A binder for this site has to solve two chemical problems at once. The surface, made of helix, strand and loop, mixes greasy side chains that are favorable to bury with polar and charged groups that need new partners once they lose their water. The target is an immunity protein from Xenorhabdus, or possibly one domain of it, and the binder is an antibody Fv.

Target sequence: MSYIKKMIENESIEDTLMYLSLKKSYQTIDLLYVQYRFEAIAEGILLNTYMKLFQERKLIQNGKKVIKGPNWEEPDFIKINKYNID

Starting design: VH: EVQLVESGGGLVQPGGSLRLSCAASGYTLSSYFMHWVRQAPGKGLEWIGGIYSGEGNTIFSPKFKGRFTISADTSKNTAYLQMNSLRAEDTAVYYCAREGKYPPLDYWGQGTLVTVSS VL: DIQMTQSPSSLSASVGDRVTITCRASSSSLSYQYHWYQQKPGKAPKLLIYSATNLQSGVPSRFSGSRSGTDFTLTISSLQPEDFATYYCQQVNVISNPSTFGQGTKVEIK

In silico complex, binder last:
Amino acid sequence: MSYIKKMIENESIEDTLMYLSLKKSYQTIDLLYVQYRFEAIAEGILLNTYMKLFQERKLIQNGKKVIKGPNWEEPDFIKINKYNID
Amino acid sequence: EVQLVESGGGLVQPGGSLRLSCAASGYTLSSYFMHWVRQAPGKGLEWIGGIYSGEGNTIFSPKFKGRFTISADTSKNTAYLQMNSLRAEDTAVYYCAREGKYPPLDYWGQGTLVTVSS
Amino acid sequence: DIQMTQSPSSLSASVGDRVTITCRASSSSLSYQYHWYQQKPGKAPKLLIYSATNLQSGVPSRFSGSRSGTDFTLTISSLQPEDFATYYCQQVNVISNPSTFGQGTKVEIK
């Protein structure tokens, strides 16, 4: 909830997408970026980063779900539990 | 060194079934996508499908979904292609190939021949 | 037989010639990647170029790849005796994961 706003505002778009895409649709993430970090939308940065993660096999599609790809790397903010996510 | 070795090819009658194996060595199978590609005599390459066994993800060309299945046994570092309801047009050399973390299909096996004939 | 149109289907060339092979995709998308492979008779394919322009490790620098819109080109700047082979392009959709090969181009010695 509130950690999502702080994450979008403070973390790299790549790391945020590697975490959030496992849990939320791209449409939902796009709406959150419109609300909390609009500059990522305005120049297509969010969409381009999302596609790059698939091209690099960091994310892959499994049916309707997005899952970890072979090259997925845990974001540092998860490793250190920066947001106390359960 | 990375190696992929296909086995299980041979002569089979129409309507029959056959299971091909792809034994991987020099790397951990579950860490990479592995794909099956076939080539009919004198013809081009045709992608069948692939597996990322680390997450249990399989993908298929729509042409083969339903007749062919792909699986893996990570304890044996081996992937499998199960082919059912075989037809003459399934006669081909069957390759397994690894999708590299960096490049796409970077290592290929030598292929195993499947002949479907009465 | 529609996704990737590879041309020519065969060509004859002499050692030292510049050889160009083209694949045309039916559409473009950010989700597509394109790769080139070489296959010699009786052998498995070998990766040459990945993501349209990047030379695979161990591949001679006479091979190059380029893109113009939906046209993807493999070029051999000075053909060598070991380059007589069949060449395939491959399209991969990195979102839905299906893959398609072009029909192949056989390069023969003149």
């Amino acid at each position: 909830m509130s950690y999502i706003k702080k994450m979008i505002e403070n973390e790299s778009i790549e790391d945020t997408l590697m975490y959030l895409s496992l849990k939320k649709s791209y449409q939902t993430i796009d709406l959150l970026y419109v609300q909390y970090r609009f500059e990522a939308i305005a120049e297509g940065i969010l969409l381009n980063t999302y596609m790059k993660l698939f091209q690099e096999r960091k994310l892959i599609q499994n049916g309707k779900k997005v899952i970890k790809g072979p090259n997925w790397e845990e974001p540092d903010f998860i490793k250190i539990n920066k947001y106390n996510i359960d | 060194e990375v190696q992929l070795v296909e086995s299980g090819g041979g002569l089979v009658q129409p309507g029959g079934s056959l299971r091909l194996s792809c034994a991987a060595s020099g790397y951990t199978l579950s860490s990479y996508f592995m794909h099956w590609v076939r080539q009919a005599p004198g013809k081009g390459l045709e992608w069948i499908g692939g597996i990322y066994s680390g997450e249990g993800n399989t993908i298929f060309s729509p042409k083969f979904k339903g007749r062919f299945t792909i699986s893996a046994d990570t304890s044996k570092n081996t992937a499998y292609l199960q082919m059912n309801s075989l037809r003459a047009e399934d006669t081909a050399v069957y390759y397994c190939a690894r999708e590299g973390k960096y490049p796409p299909l970077d290592y290929w096996g030598q292929g195993t021949l499947v002949t479907v004939s009465s | 037989d529609i996704q990737m149109t590879q041309s020519p289907s065969s060509l004859s060339a002499s050692v030292g010639d510049r050889v160009t092979i083209t694949c045309r995709a039916s559409s473009s998308s950010l989700s597509y990647q394109y790769h080139w492979y070489q296959q010699k008779p009786g052998k498995a394919p070998k990766l040459l170029i990945y993501s349209a322009t990047n030379l695979q490790s161990g591949v001679p620098s006479r091979f190059s790849g380029s893109r113009s819109g939906t046209d993807f080109t493999l070029t051999i700047s000075s053909l060598q005796p070991e380059d007589f082979a069949t060449y395939y392009c491959q399209q991969v959709n990195v979102i839905s994961n299906p893959s398609t090969f072009g029909q192949g181009t056989k390069v023969e010695i003149k």

All structures and outcomes here come from computation, with no experimental measurement. Heavy- and light-chain residues carry the prefixes H: and L:, target residues carry none, and numbering runs sequentially along each chain. Each variant is built on and compared with the working design, the best one so far.

We begin with H:F33L and H:K101I. H:Phe33, in CDR-H1, rests against Arg57, Ile60 and Pro70, while H:Lys101, in CDR-H3, makes a backbone hydrogen bond with Asn71. Predicted affinity is lower, and the starting design stays. The variant has no reliable modelled placement. Losing a ring that spans three target residues could be the cause, but the two replacements cannot be separated.

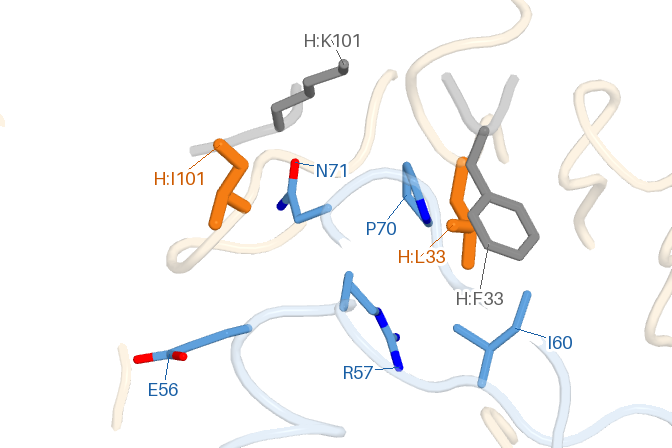
H:K101I and H:F33L near target Arg57, Ile60, Pro70 and Asn71, with old side chains gray, new ones orange and target residues blue. In every panel, a dashed line is a polar contact in that particular model; the discussion ignores those that don't recur across predictions.

The next variant combines H:N57F and L:I95M. H:Asn57, in CDR-H2, touches Ile60 and hydrogen-bonds to Asn62; L:Ile95, in CDR-L3, lies on Met51 and Phe54. It comes out far ahead in the prediction and becomes the working design. The phenylalanine gives up the hydrogen bond but covers Ile60, Asn62 and Ile67, and the methionine adds Gln61 to the existing contacts. H:Glu55 also gains Lys68. Broader nonpolar burial probably outweighs the lost bond, though each replacement's share is unknown.

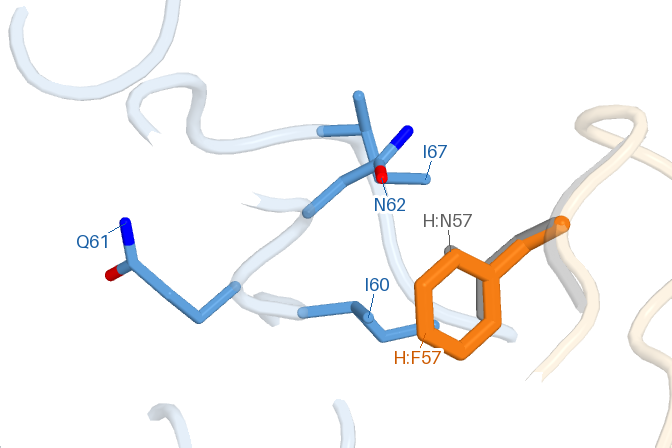
H:N57F with target Ile60, Gln61, Asn62 and Ile67.

Now take H:S31Y, H:P103E and L:Y32H. H:Ser31 grazes Pro70, H:Pro103 sits against Arg57, and L:Tyr32 brushes Gln55. Predicted affinity is lower, so none is kept. The glutamate forms a salt bridge with Arg57 and touches Gln55, but the new tyrosine adds little and the histidine has no lasting contact. Hydrogen bonds from H:Lys101 to Asn71 and from L:Gln33 to the Gln55 backbone disappear. One new ion pair apparently cannot pay for the disturbance.

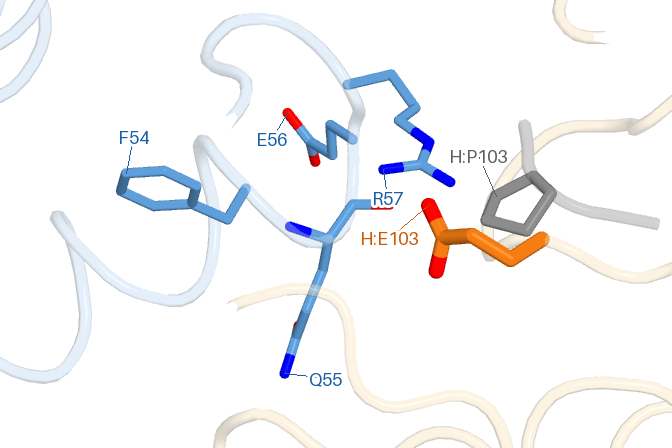
H:P103E with target Phe54, Gln55, Glu56 and Arg57.

H:T58I, H:P104Q and L:Q33L follow. Neither heavy-chain residue touches the target consistently, whereas L:Gln33, in CDR-L1, hydrogen-bonds to both the backbone and side chain of Gln55. Predicted affinity is higher, and all three enter the working design. The leucine simply lies against Gln55, and the other two still make no stable contact. H:Glu55 loses Lys68, and H:Lys101 loses its bond to Asn71. The contacts do not explain the gain; cheaper desolvation or altered loop shape might.

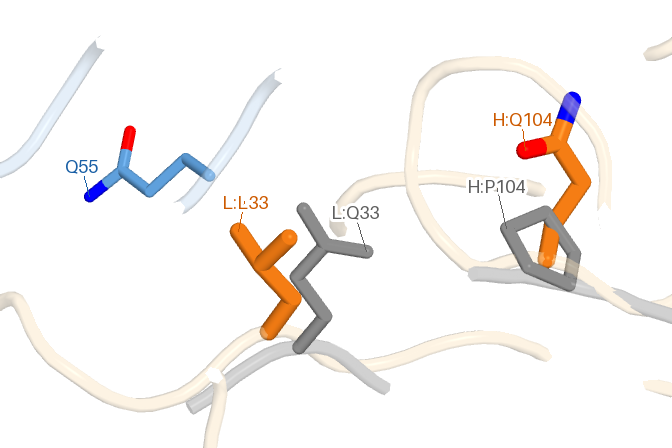
L:Q33L and H:P104Q with target Gln55.

Consider H:F57D, H:Y102L and H:P103Y. The original side chains cover the Ile60, Asn62 and Ile67 patch, Glu56, and Arg57, respectively. This variant falls far behind in the prediction and is dropped. No dependable complex emerges. Placing a carboxylate against two isoleucines is likely costly, although the CDR-H3 replacements may also contribute.

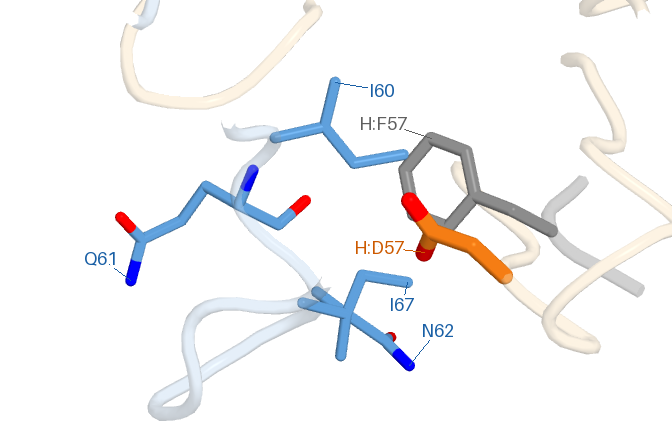
H:F57D with target Ile60, Gln61, Asn62 and Ile67.

L:P98L alters a CDR-L3 proline that has no persistent contact with the target. It comes out ahead in the prediction and joins the working design. The leucine has no such contact either, though H:Glu55 regains Lys68. The effect is presumably indirect: removing proline's backbone constraint may help the neighboring loop residues settle.

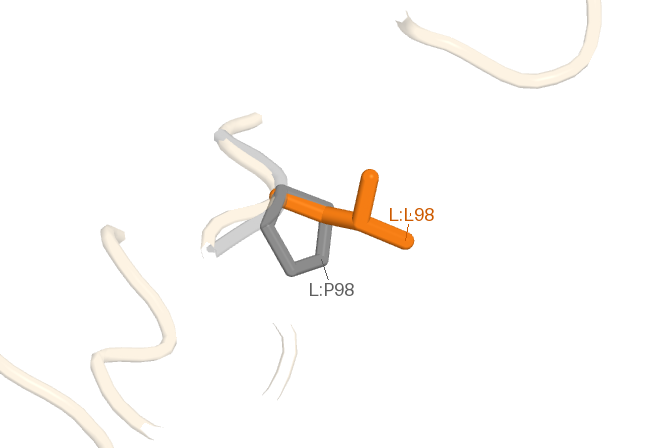
L:P98L, with no target residue near enough to draw.

L:M95L replaces the methionine lying across Met51, Phe54 and Gln61. Predicted affinity is essentially unchanged, and methionine stays. Leucine keeps Met51 and Phe54 but misses Gln61, suggesting that the two hydrophobic partners are what matter here.

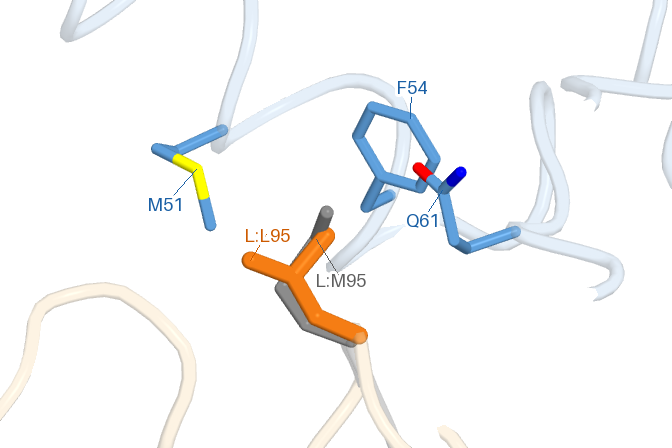
L:M95L with target Met51, Phe54 and Gln61.

In the same loop, L:N97I removes an asparagine that hydrogen-bonds to Arg57 and the backbone of Gln61. Predicted affinity is lower, so asparagine is retained. Isoleucine leans on Arg57 but can make neither bond, and a new backbone bond from L:Val94 to Arg57 does not compensate. This single replacement suggests that these target groups need a polar partner.

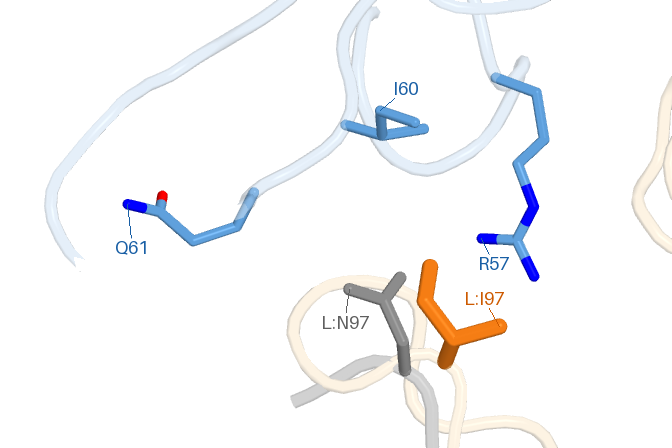
L:N97I with target Arg57, Ile60 and Gln61.

Next come H:Y52T and H:K101T. H:Tyr52, in CDR-H2, covers Ile60, Gly69 and Pro70, while H:Lys101 now only skims Gln55, Glu56, Arg57 and Asn71. The pair comes out behind in the prediction and is set aside. H:Thr101 touches Glu56, but H:Thr52 hardly reaches Ile60 and Pro70. H:Glu55 shifts from Ile67 and Lys68 to Gly69 and Pro70, and H:Phe33 loses Pro70. Threonine seems too small to stand in for the ring.

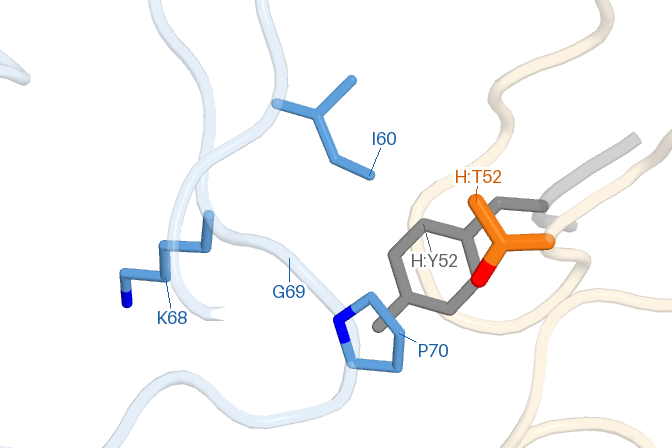
H:Y52T with target Ile60, Lys68, Gly69 and Pro70.

H:Y52K and L:M95V change that same tyrosine and the methionine on Met51, Phe54 and Gln61. Predicted affinity is much lower, and both are discarded. The position of the bound antibody becomes uncertain. Lysine brings charge to a largely nonpolar surface and valine shortens a hydrophobic contact, so either could be responsible.

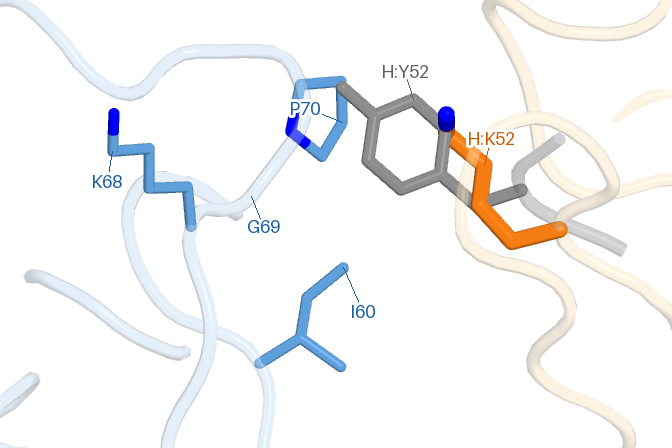
H:Y52K with target Ile60, Lys68, Gly69 and Pro70.

With H:P103D and L:L33S, the residues replaced are the proline against Arg57 and the leucine against Gln55. The variant comes out behind in the prediction, leaving the working design as it is. Both new side chains scarcely reach those partners, and the aspartate forms no salt bridge. Short polar groups appear to surrender packing without a return.

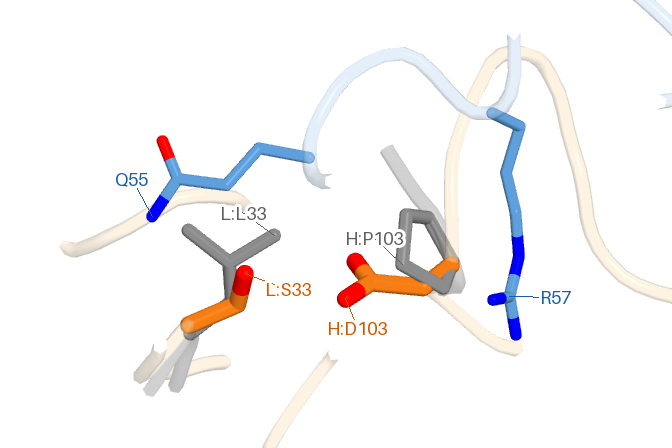
H:P103D and L:L33S with target Gln55 and Arg57.

Another variant pairs H:Y102F with L:L33R. H:Tyr102 lightly touches Gln55 and Glu56, and L:Leu33 rests on Gln55. Predicted affinity is lower, so neither is adopted. Phenylalanine retains only a faint contact with Gln55. Arginine lies on Gln55 but gains no salt bridge, so its charge may be a burden; the missing tyrosine hydroxyl could matter too.

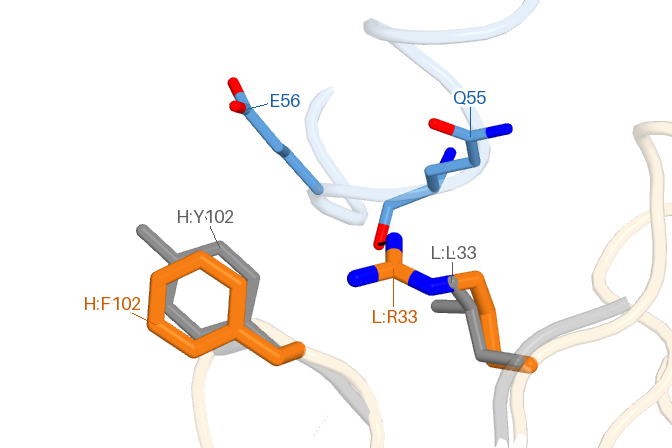
L:L33R and H:Y102F with target Gln55 and Glu56.

Three replacements arrive together in H:E55Y, H:K101R and L:V94Y. H:Glu55 touches Ile67 and Lys68, H:Lys101 has only glancing contacts, and L:Val94 sits on Phe54 and Gln55. The prediction puts this variant far behind, and it is abandoned. H:Tyr55 keeps only Ile67, and H:Arg101 approaches the like-charged Lys58. L:Tyr94 adds Met51 and a hydrogen bond to Gln55, while L:Leu30 loses its contact with Met51 and its backbone bond to Gln55. The bulky ring may displace its neighbor, with charge repulsion adding to the cost.

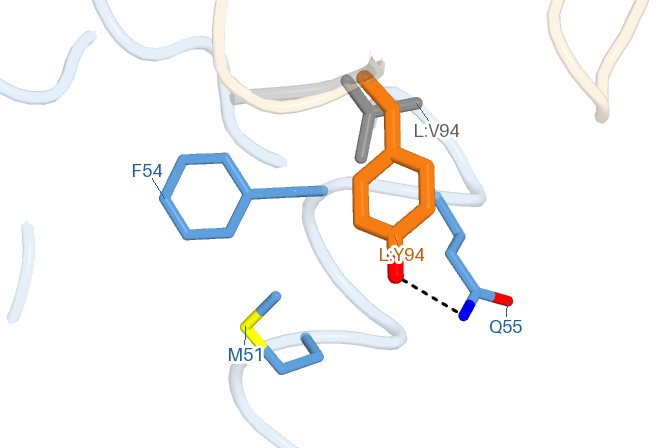
L:V94Y with target Met51, Phe54 and Gln55.

L:L33N and L:V94I alter two residues that touch Gln55, the valine also touching Phe54. Predicted affinity is lower, and leucine and valine remain. Isoleucine keeps the valine's partners, while Gln55 gains hydrogen bonds from the asparagine and the L:Tyr32 backbone. The contacts offer no clear reason for the decline, although new bonds may merely replace ones formerly made with water.

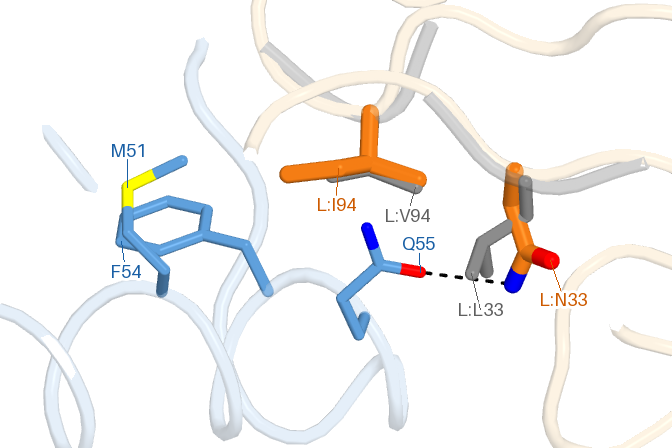
L:V94I and L:L33N with target Met51, Phe54 and Gln55.

H:Y52M, H:E55Y and H:F57W remodel CDR-H2, where the three existing residues together cover Ile60, Asn62 and the stretch from Ile67 to Pro70. Predicted affinity is far lower, so the loop is left alone. H:Tyr55 spreads along that stretch and hydrogen-bonds to the Gly69 backbone. However, methionine only grazes Pro70 and tryptophan touches only Asn62. Neither covers Ile60, a plausible source of the loss.

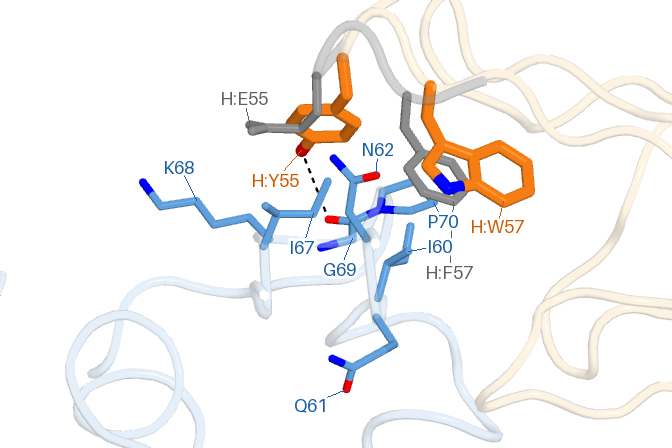
H:E55Y and H:F57W with target Ile60, Asn62, Ile67, Lys68, Gly69 and Pro70.

H:E55K reverses the charge of the residue touching Ile67 and Lys68. The variant is about level in the prediction, and glutamate stays. Lysine loses Ile67 but still lies against Lys68, so charge pairing probably contributes little here.

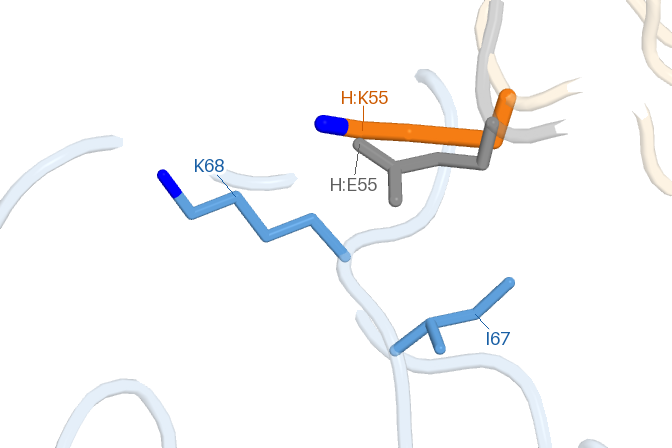
H:E55K with target Ile67 and Lys68.

H:Y52F removes the hydroxyl from the ring over Ile60, Gly69 and Pro70. Predicted affinity hardly moves, and tyrosine is kept. Phenylalanine preserves all three contacts, which suggests that the ring does the work.

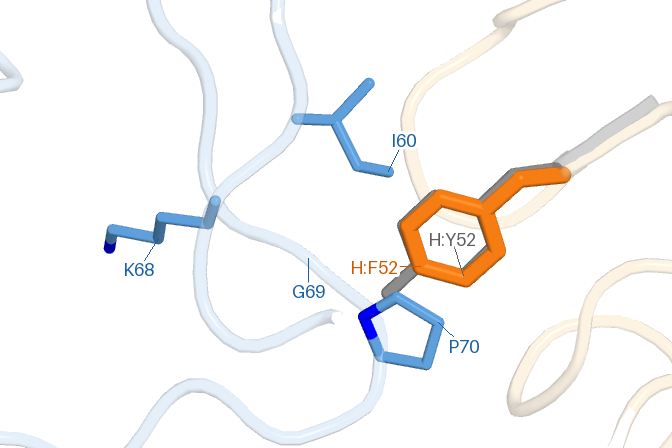
H:Y52F with target Ile60, Lys68, Gly69 and Pro70.

The best design overall carries H:N57F, H:T58I, H:P104Q, L:Q33L, L:I95M and L:P98L. Its interface is modelled with confidence, and its predicted affinity is much higher than the starting design's.

Final design: VH: EVQLVESGGGLVQPGGSLRLSCAASGYTLSSYFMHWVRQAPGKGLEWIGGIYSGEGFIIFSPKFKGRFTISADTSKNTAYLQMNSLRAEDTAVYYCAREGKYPQLDYWGQGTLVTVSS VL: DIQMTQSPSSLSASVGDRVTITCRASSSSLSYLYHWYQQKPGKAPKLLIYSATNLQSGVPSRFSGSRSGTDFTLTISSLQPEDFATYYCQQVNVMSNLSTFGQGTKVEIK

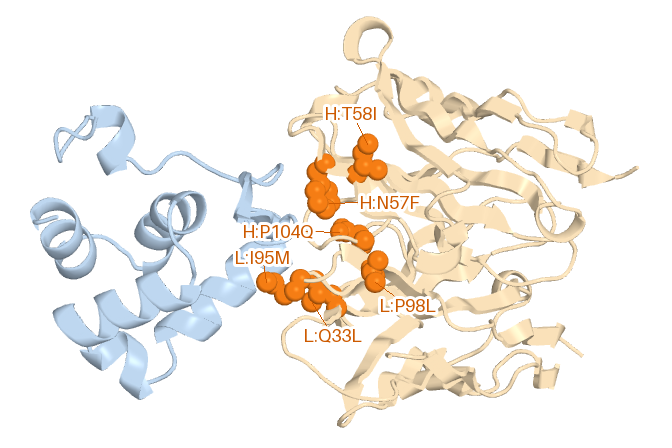
The final complex, with the target pale blue, the binder pale orange and side chains that differ from the start as orange spheres.

For this target, the predictions favor two areas of nonpolar packing with polar partners between them. Over Ile60, Ile67 and Pro70, they favor aromatic rings: H:Phe33, H:Phe57, and tyrosine or phenylalanine at H:52. On the helix bearing Met51, Phe54 and Gln55, they favor aliphatic side chains: L:Leu30, L:Leu33, L:Val94, and methionine or leucine at L:95. Arg57 is met by a salt bridge from H:Glu99, packing from H:Pro103 and a hydrogen bond from L:Asn97, which also bonds to the Gln61 backbone. Leucine is preferred to proline at L:98, away from the contact surface, and H:55 tolerates either charge.

The predictions argue most directly against a nonpolar replacement for L:Asn97. Evidence from combined replacements also cautions against small or charged residues over Ile60, polar replacements for L:Leu33, extra bulk at L:94, replacing H:Pro103, and arginine near Lys58. An added hydrogen bond or salt bridge is a poor guide on its own, especially when it comes at the expense of existing packing.